The target is an antibiotic biosynthesis monooxygenase from Hyphomonadaceae.

Target sequence: MSPFYLFAEISPKPEHFEEARDAVMSIVQQTRDEPGCERFDLFENEAEHRLYLFEEWRDQADLDAHYEKPYTAEVFSKYENWLLRAPAVSKMQKRA

Starting antibody Fv, numbered sequentially along each chain: VH: QVQLVQSGAEVKKPGASVKVSCKASGYFAFVYFITWVRQAPGQGLEWMGWIDLLDGETNYAQRLQGRVTMTTDTSTSTAYMELRSLRSDDTAVYYCARIRFYADEDRTIAFDPWGQGTLVTVSS VL: DIQMTQSPSSLSASVGDRVTITCRASQSISSHLNWYQQKPGKAPKLLISAASNLQSGVPSRFSGSGSGTDFTLTISSLQPDDFATYYCQQSLSEPWTFGQGTKLEIK

Computed backbone of the complex, before any changes:
């Protein structure tokens, strides 16, 4: 069982940027408290209306459990109407 | 709610290849591992292998090693399974399914949901 | 490879009956056992994971038990919608293997 890293790009509609940011902000601490969440860092580029998450998870089971949390599901329900497109997720290797 | 939608039925001759697609769809479908399972007419289920949709890592059933290739298009959340050197006993319905990983004590897995299946008929 | 043997291979039952299907693994699989239901022309549907964990949306008349090598799927009061083929599957060790299936038919 090896930890893995995710980078997620969230592309809100400009008129929903603050709402999208606040929604994910509202779950950062709960997510960090989940078993197997080793990193959950939110970044923003306000000028480009983009949000980014850098995540580290112990294994796939803990990530799957995260997606099933009611608070995560609520954010994605709101995102249905707030994003230009679905979040783009990349699996990454740590180099340094 | 995740859905897996597969490509349509295929008719092939022995010696040919077939490539079946499996597209994950739904609002924010978080499907990262796809497994393939086939079912010959009137028979049970045979596991074929899995693919990680994010990095393309694969693991194939030993019986199929050398004849099967699984690939992914991460931009479209689509997995592909190609079976080469087809024989008549490869006639089956081919299913894709998401591997669901449970954060229970034993770290169990199961297959849920499944695609609708793709009939591949191999006949001379 | 871990062999999965189901019993019986088929059975006939009436609406309202209590039905028991068993599954035996050729070596211990702890609780790494799933049950699937398959109706003709349809994909399998996950009923129970980890031997006993009922999946969301599956009626409470379905239950699973067992650990190690011997497992049981029980339907407490058979309904018309339950006539199908049932498969157990071990998920401990690749290749992940299925039982041969149990066809449940209306009497």
């Amino acid at each position: 069982m090896s930890p893995f890293y995710l980078f997620a790009e969230i592309s809100p509609k400009p008129e929903h940027f603050e709402e999208a940011r606040d929604a994910v902000m509202s779950i950062v601490q709960q997510t960090r408290d989940e078993p197997g969440c080793e990193r959950f860092d939110l970044f923003e580029n306000e000028a480009e209306h983009r949000l980014y998450l850098f995540e580290e998870w112990r294994d796939q089971a803990d990530l799957d459990a995260h997606y099933e949390k009611p608070y995560t599901a609520e954010v994605f329900s709101k995102y249905e109407n707030w994003l230009l497109r679905a979040p783009a997720v990349s699996k990454m290797q740590k180099r340094a | 709610q995740v859905q897996l939608v597969q490509s349509g039925a295929e008719v092939k001759k022995p010696g040919a290849s077939v490539k079946v697609s499996c597209k994950a769809s739904g609002y924010f479908a978080f499907v990262y591992f796809i497994t393939w399972v086939r079912q010959a007419p009137g028979q049970g289920l045979e596991w074929m292998g899995w693919i990680d949709l994010l990095d393309g890592e694969t693991n194939y059933a030993q019986r199929l090693q050398g004849r099967v290739t699984m690939t992914t298009d991460t931009s479209t959340s689509t997995a592909y399974m190609e079976l080469r050197s087809l024989r008549s006993d490869d006639t089956a319905v081919y299913y894709c399914a998401r591997i669901r990983f449970y954060a229970d004590e034993d770290r169990t897995i199961a297959f849920d949901p499944w695609g609708q299946g793709t009939l591949v008929t191999v006949s001379s | 490879d871990i062999q999965m043997t189901q019993s019986p291979s088929s059975l006939s039952a009436s609406v309202g009956d209590r039905v028991t299907i068993t599954c035996r693994a050729s070596q211990s699989i702890s609780s790494h056992l799933n049950w699937y239901q398959q109706k003709p022309g349809k994909a399998p549907k996950l009923l129970i994971s980890a031997a006993s964990n009922l999946q969301s949306g599956v009626p409470s008349r379905f239950s699973g038990s067992g650990s190690g090598t011997d497992f049981t799927l029980t339907i407490s009061s058979l309904q018309p919608d339950d006539f199908a083929t049932y498969y157990c599957q071990q998920s401990l060790s690749e290749p992940w293997t299925f039982g041969q299936g149990t066809k449940l038919e209306i009497k």

All structures and outcomes here are computed, and none has been confirmed by experiment.

## Candidate 1

Q: What happens on changing heavy-chain tyrosine 27 to lysine, phenylalanine 30 to serine and tyrosine 102 to asparagine?

A: Binding is predicted to be much weaker. Lys27 still meets target Glu80, but little Ser30 cannot reach target Phe76 as the ring did. Salt bridges to target Lys91 and Glu68 also disappear.

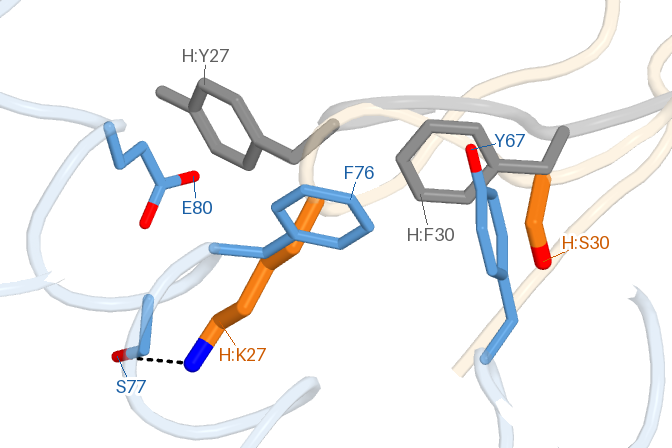
Heavy-chain tyrosine 27 to lysine and phenylalanine 30 to serine near target Phe76 and Glu80, with old side chains gray, new ones orange and target residues blue. In every panel, a dashed line is a polar contact in that particular model; the discussion ignores those that don't recur across predictions.

## Candidate 2

Q: How about heavy-chain tyrosine 27 to arginine, phenylalanine 101 to tyrosine and arginine 107 to glycine?

A: The calculation strongly disfavors them and finds no reliable pose. In CDR-H3, Arg107 had formed salt bridges with target Asp59 and Asp62, which glycine cannot do.

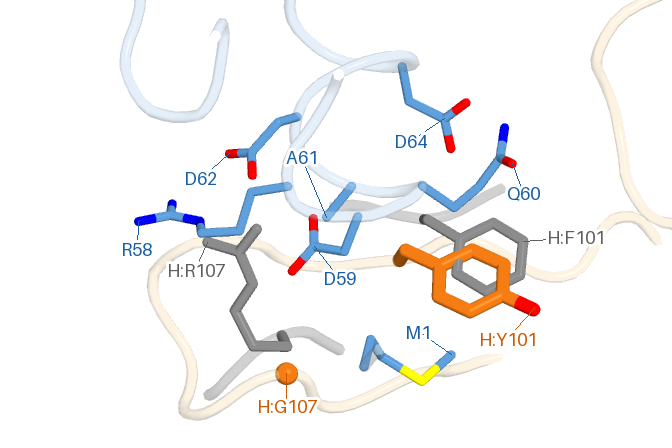
Heavy-chain phenylalanine 101 to tyrosine and arginine 107 to glycine near target Asp59, Gln60 and Asp62.

## Candidate 3

Q: What if heavy-chain arginine 107 to glycine comes with phenylalanine 30 to tyrosine?

A: A large loss is predicted, again with an uncertain pose. The missing positive charge is a shared suspect, though position 30, formerly against target Tyr67 and Phe76, may contribute.

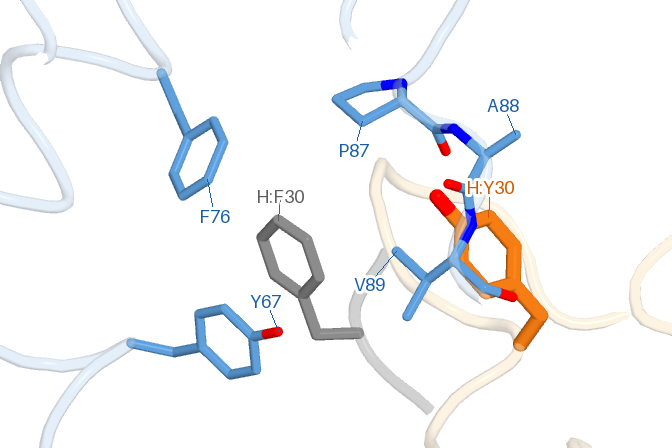
Heavy-chain phenylalanine 30 to tyrosine, overlaid on the earlier pose near target Tyr67 and Phe76.

## Candidate 4

Q: How do heavy-chain tyrosine 32 to arginine, phenylalanine 33 to histidine and leucine 54 to isoleucine fare?

A: They are expected to hurt badly. Arg32 hydrogen-bonds to target Gln60, but gives up tyrosine's contacts with target Leu63 and Tyr67 and sits near target Lys91, which probably repels it. His33 and Ile54 keep their predecessors' partners.

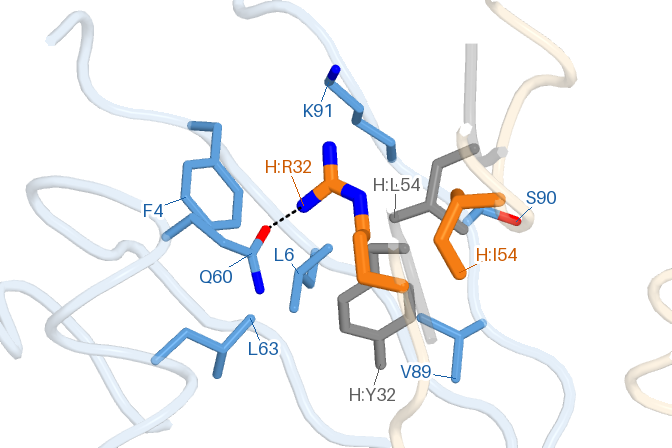
Heavy-chain tyrosine 32 to arginine and leucine 54 to isoleucine near target Gln60 and Lys91.

## Candidate 5

Q: What follows from heavy-chain tyrosine 27 to aspartate, phenylalanine 28 to serine and tyrosine 102 to phenylalanine?

A: This candidate is predicted to bind far more weakly. Asp27 puts a negative charge beside target Glu80. Ser28 abandons the broad patch that phenylalanine covered, including target Phe76, Tyr79 and Leu83.

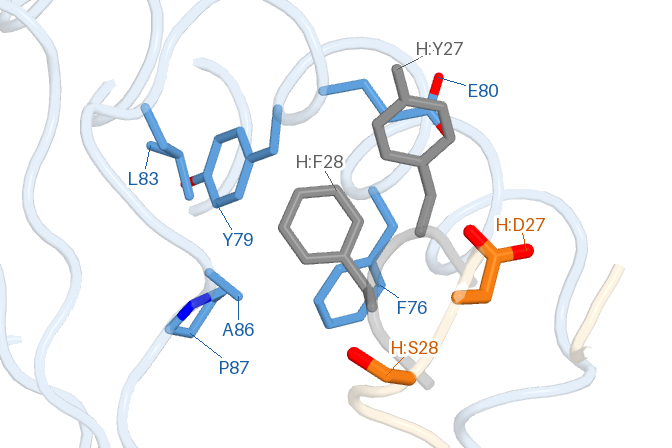
Heavy-chain tyrosine 27 to aspartate and phenylalanine 28 to serine near target Phe76, Tyr79 and Glu80.

## Candidate 6

Q: And heavy-chain phenylalanine 30 to tryptophan, aspartate 52 to tyrosine and aspartate 55 to tyrosine?

A: These are predicted to be very harmful, leaving no dependable pose. Both CDR-H2 aspartates had paired with Lys91 on a target strand, and neutral rings cannot replace those salt bridges.

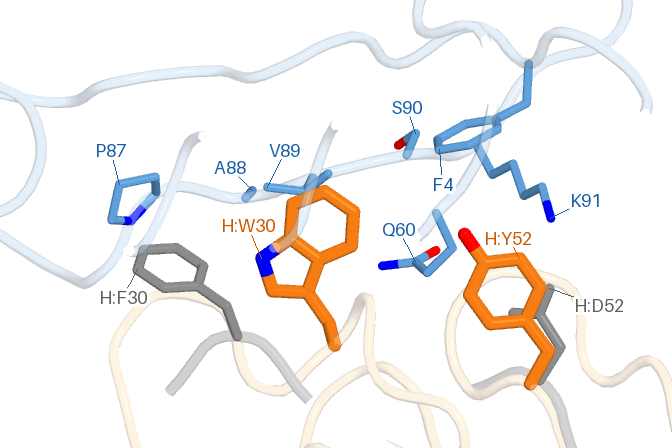
Heavy-chain phenylalanine 30 to tryptophan and aspartate 52 to tyrosine, overlaid on the earlier pose near target Val89 and Lys91.

## Candidate 7

Q: What comes of heavy-chain phenylalanine 30 to tyrosine with alanine 103 to leucine?

A: The pair brings a large predicted loss. Leu103 extends from target Ala61 to Asp62 and Ala65, perhaps crowding that helix. Tyr30 leaves target Tyr67 and Phe76 for Val89, and heavy-chain Phe28 loses part of its patch.

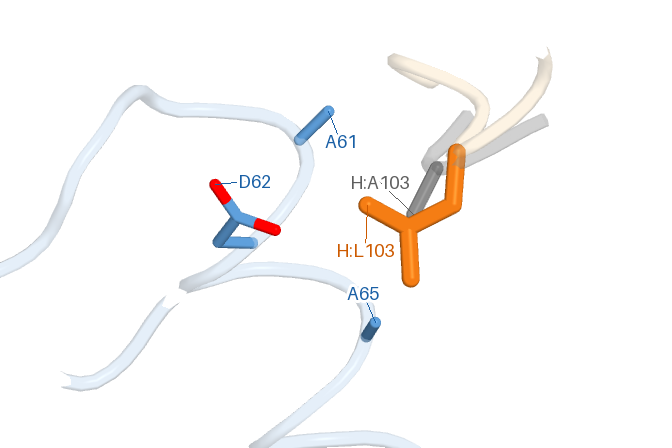
Heavy-chain alanine 103 to leucine near target Ala61, Asp62 and Ala65.

## Candidate 8

Q: What about heavy-chain phenylalanine 30 to valine and tyrosine 32 to serine?

A: This candidate is predicted to bind more tightly and becomes the current lead. Val30 holds target Tyr67 but not Phe76, while Ser32 trades tyrosine's contacts for a hydrogen bond to target Gln60. Smaller side chains may let CDR-H1 settle better, although lost contacts, including heavy-chain Asp55's salt bridge, leave the gain hard to explain.

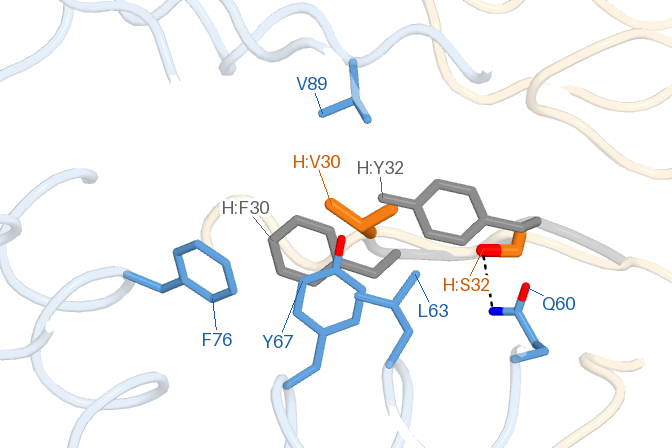
Heavy-chain phenylalanine 30 to valine and tyrosine 32 to serine near target Gln60 and Tyr67.

## Candidate 9

Q: How does the current lead respond to heavy-chain aspartate 55 to threonine, arginine 100 to lysine and arginine 107 to tyrosine?

A: Predicted binding falls sharply, and the pose is unresolved. Tyr107 has no charge for target Asp59 and Asp62. Lys100 stays positive but may not reproduce arginine's salt bridge to target Glu68.

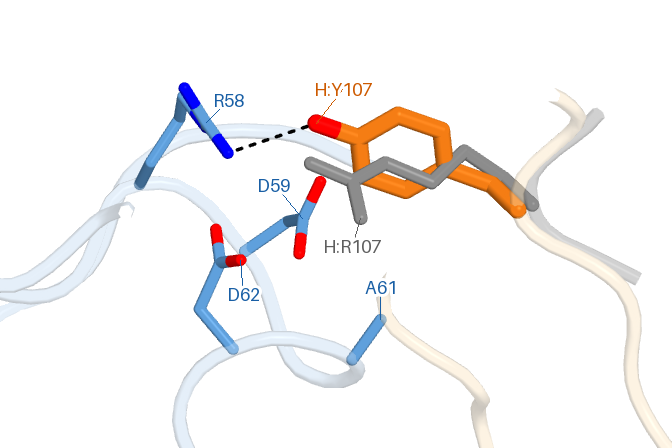
Heavy-chain arginine 107 to tyrosine near target Asp59 and Asp62.

## Candidate 10

Q: What do heavy-chain leucine 54 to lysine, arginine 100 to serine and alanine 103 to valine do?

A: They are strongly disfavored by the calculation, with no trustworthy pose. Plausibly, Ser100 forfeits the bridge to target Glu68, and Lys54 brings a like charge to where leucine rested on target Lys91.

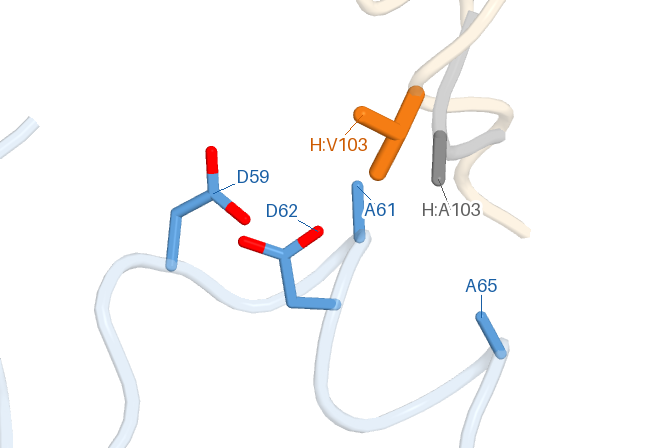
Heavy-chain alanine 103 to valine, overlaid on the earlier pose near target Ala61.

## Candidate 11

Q: What of heavy-chain alanine 29 to proline and valine 30 to phenylalanine, plus light-chain serine 31 to lysine?

A: The set is predicted to be harmless but no better, so the current lead stays. Phe30 meets target Tyr67 as valine did, Pro29 only grazes the target, and light-chain position 31 remains without a stable contact.

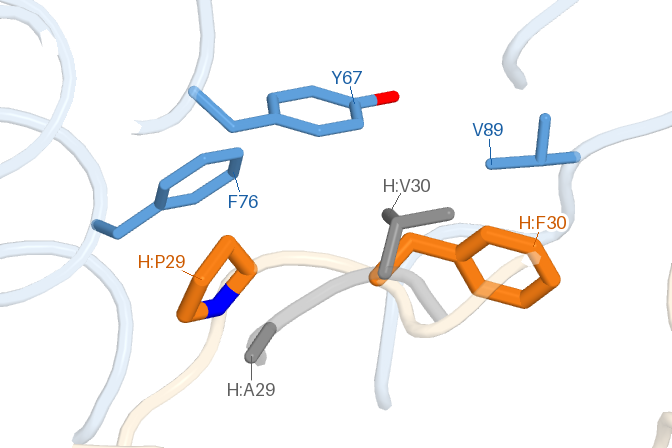
Heavy-chain alanine 29 to proline and valine 30 to phenylalanine near target Tyr67 and Phe76.

## Candidate 12

Q: How do heavy-chain tyrosine 27 to lysine, arginine 100 to lysine and arginine 107 to asparagine compare?

A: Much weaker binding is predicted, without a convincing pose. The substitutions remove a ring lying against target Phe76 and both arginines facing the target's acidic residues, so the blame cannot be divided.

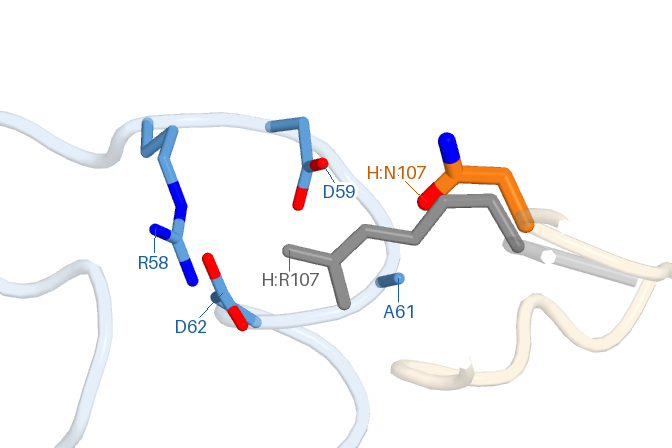
Heavy-chain arginine 107 to asparagine, overlaid on the earlier pose near target Asp59 and Asp62.

## Candidate 13

Q: What results from heavy-chain phenylalanine 28 to isoleucine and tyrosine 102 to methionine?

A: They are expected to hurt, though less severely. Ile28 leaves the patch around target Tyr79 for Tyr67, which heavy-chain Tyr27 now also reaches. Heavy-chain Val30 and Ser32 lose their contacts, while position 102 still only brushes target Ala61.

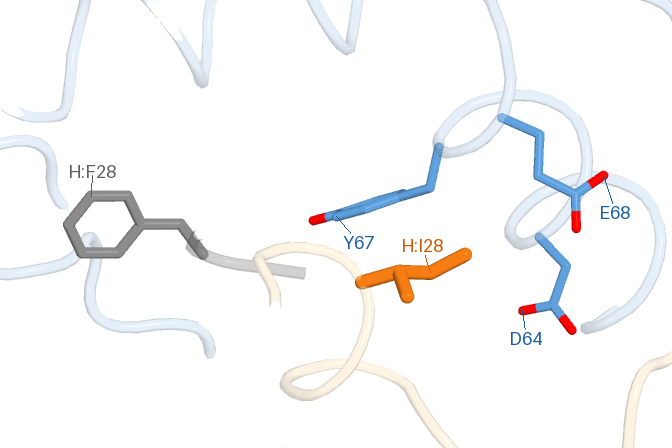
Heavy-chain phenylalanine 28 to isoleucine near target Tyr67, with the old binder overlaid on the new pose.

## Candidate 14

Q: What happens with heavy-chain tyrosine 27 to leucine, serine 32 to tyrosine and phenylalanine 101 to lysine?

A: A large predicted loss follows. Leu27 keeps only target Phe76, and Tyr32 lacks serine's hydrogen bond to target Gln60. Lys101 preserves the backbone hydrogen bond to target Asp64 but loses the ring's packing against Gln60.

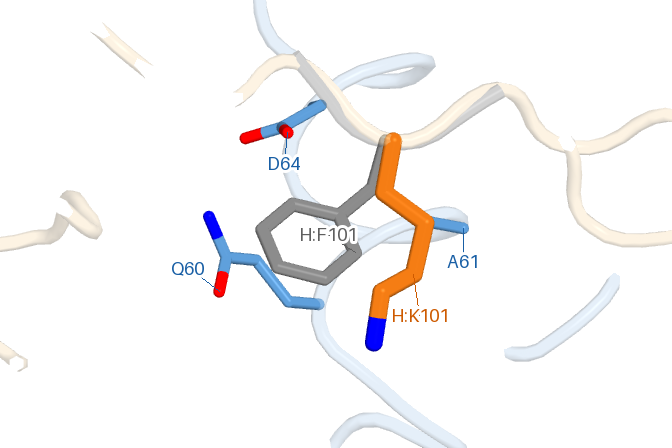
Heavy-chain phenylalanine 101 to lysine near target Gln60, Ala61 and Asp64.

## Candidate 15

Q: What if heavy-chain tyrosine 27 to leucine comes with arginine 107 to methionine?

A: The pair is predicted to be very harmful. The binder shifts, with Leu27 against target Phe76, Tyr79 and Pro87. Met107 touches target Met1 but forms no salt bridges, suggesting that nonpolar contact is a poor substitute for charge here.

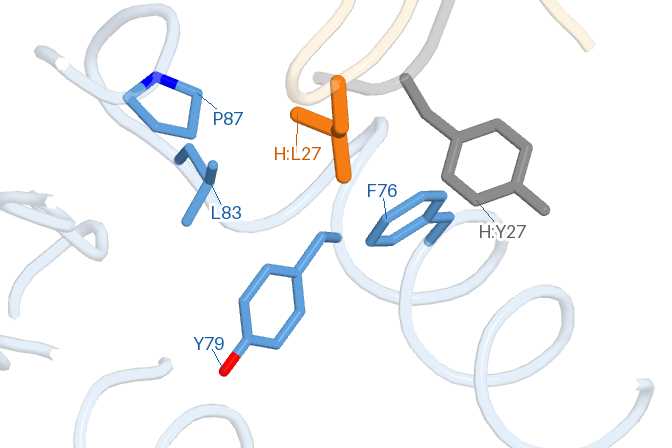
Heavy-chain tyrosine 27 to leucine near target Phe76, Tyr79 and Pro87, with the old binder overlaid on the new pose.

## Candidate 16

Q: How do heavy-chain phenylalanine 28 to asparagine, valine 30 to leucine and aspartate 52 to glutamate fare?

A: They give a predicted gain, making this the current lead. The longer Glu52 keeps the salt bridge to target Lys91 and adds packing against it. Asn28 moves to target Tyr67, Leu30 merely grazes target Val89, and heavy-chain Tyr27 hydrogen-bonds to the backbone of target Tyr67. Candidate 13 rearranges similarly, so that movement alone does not explain the gain.

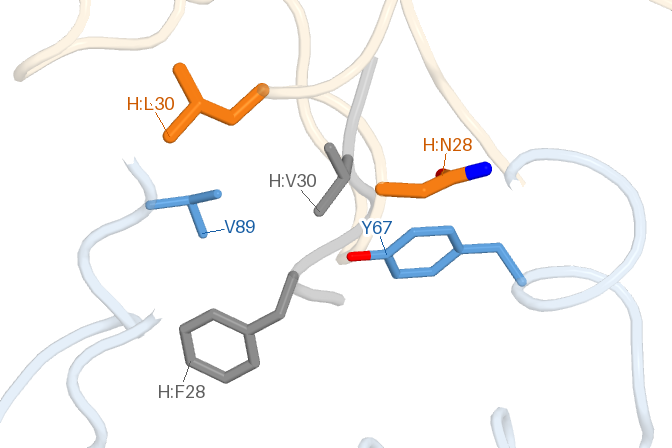
Heavy-chain phenylalanine 28 to asparagine and valine 30 to leucine near target Tyr67 and Val89, with the old binder overlaid on the new pose.

## Candidate 17

Q: What about heavy-chain valine 31 to alanine, phenylalanine 33 to asparagine and arginine 100 to asparagine?

A: The calculation heavily disfavors them. Each shortened side chain gives something up: Ala31 loses target Leu63, Asn33 hardly reaches target Gln60, and Asn100 drops the salt bridge to target Glu68.

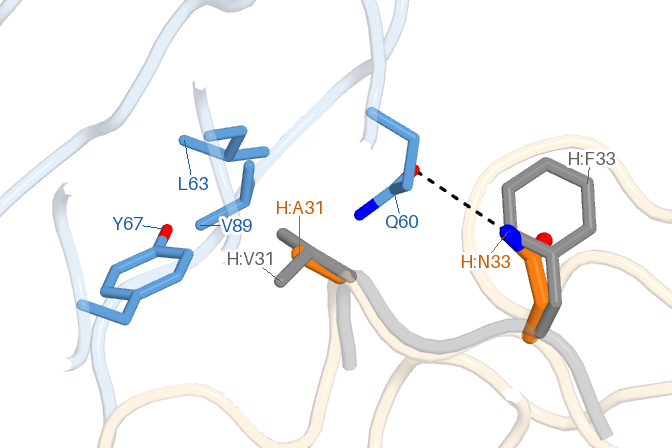
Heavy-chain valine 31 to alanine and phenylalanine 33 to asparagine near target Gln60 and Leu63.

## Candidate 18

Q: What follows from heavy-chain tyrosine 27 to phenylalanine, glutamate 52 to proline and phenylalanine 101 to leucine?

A: Binding is expected to weaken greatly, and no clear pose emerges. Phe27 lacks the hydroxyl that likely bonded to target Tyr67, Pro52 cannot pair with target Lys91, and Leu101 removes the ring beside target Gln60.

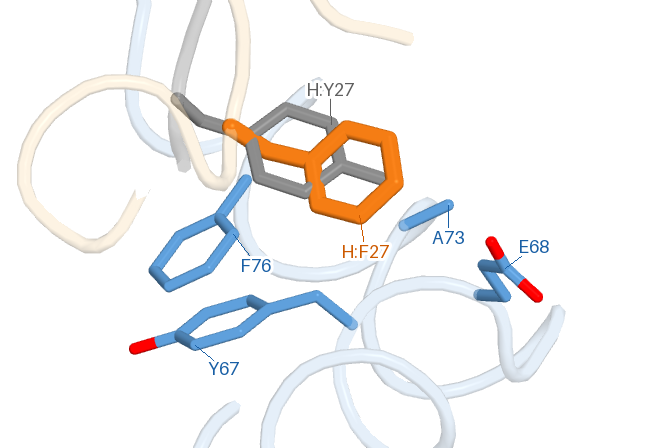
Heavy-chain tyrosine 27 to phenylalanine near target Tyr67, Ala73 and Phe76.

## What the predictions favor

Candidate 16 is the best overall, with a confidently modelled interface and much tighter predicted binding than the start. It carries heavy-chain Asn28, Leu30, Ser32 and Glu52.

Final sequence: VH: QVQLVQSGAEVKKPGASVKVSCKASGYNALVSFITWVRQAPGQGLEWMGWIELLDGETNYAQRLQGRVTMTTDTSTSTAYMELRSLRSDDTAVYYCARIRFYADEDRTIAFDPWGQGTLVTVSS VL: DIQMTQSPSSLSASVGDRVTITCRASQSISSHLNWYQQKPGKAPKLLISAASNLQSGVPSRFSGSGSGTDFTLTISSLQPDDFATYYCQQSLSEPWTFGQGTKLEIK

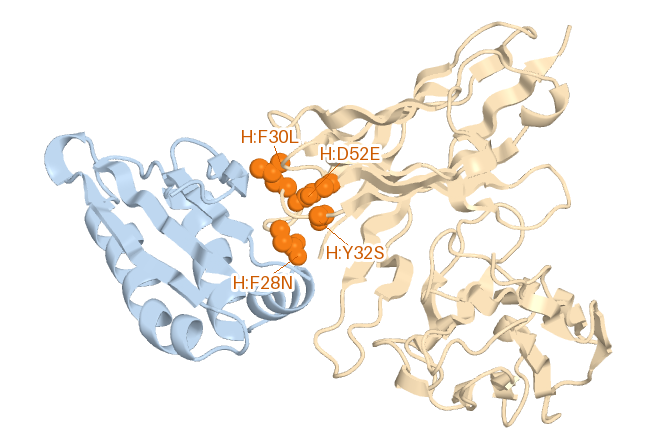
The final complex, with target pale blue, binder pale orange and side chains that differ from the start as orange spheres.

No substitution is tested alone, so these preferences are inferences. The predictions favor complementary charges: heavy-chain Arg107 for target Asp59 and Asp62, heavy-chain Arg100 for target Glu68, and acidic heavy-chain residues 52 and 55 for target Lys91, with nonpolar Leu54 alongside.

Against the target's helices, they favor aromatic rings at heavy-chain 33 and 101 for Gln60, valine at 31 for Leu63 and Tyr67, small alanine at 103 for Ala61, and tyrosine at 27 for Tyr67, Ala73 and Phe76. Heavy-chain positions 28, 30 and 32 can do without their rings in the right combination.

Avoid replacing heavy-chain Tyr27, Arg100, Phe101 or Arg107, enlarging Ala103, or placing positive charge near target Lys91: every candidate that does so shows a large predicted loss.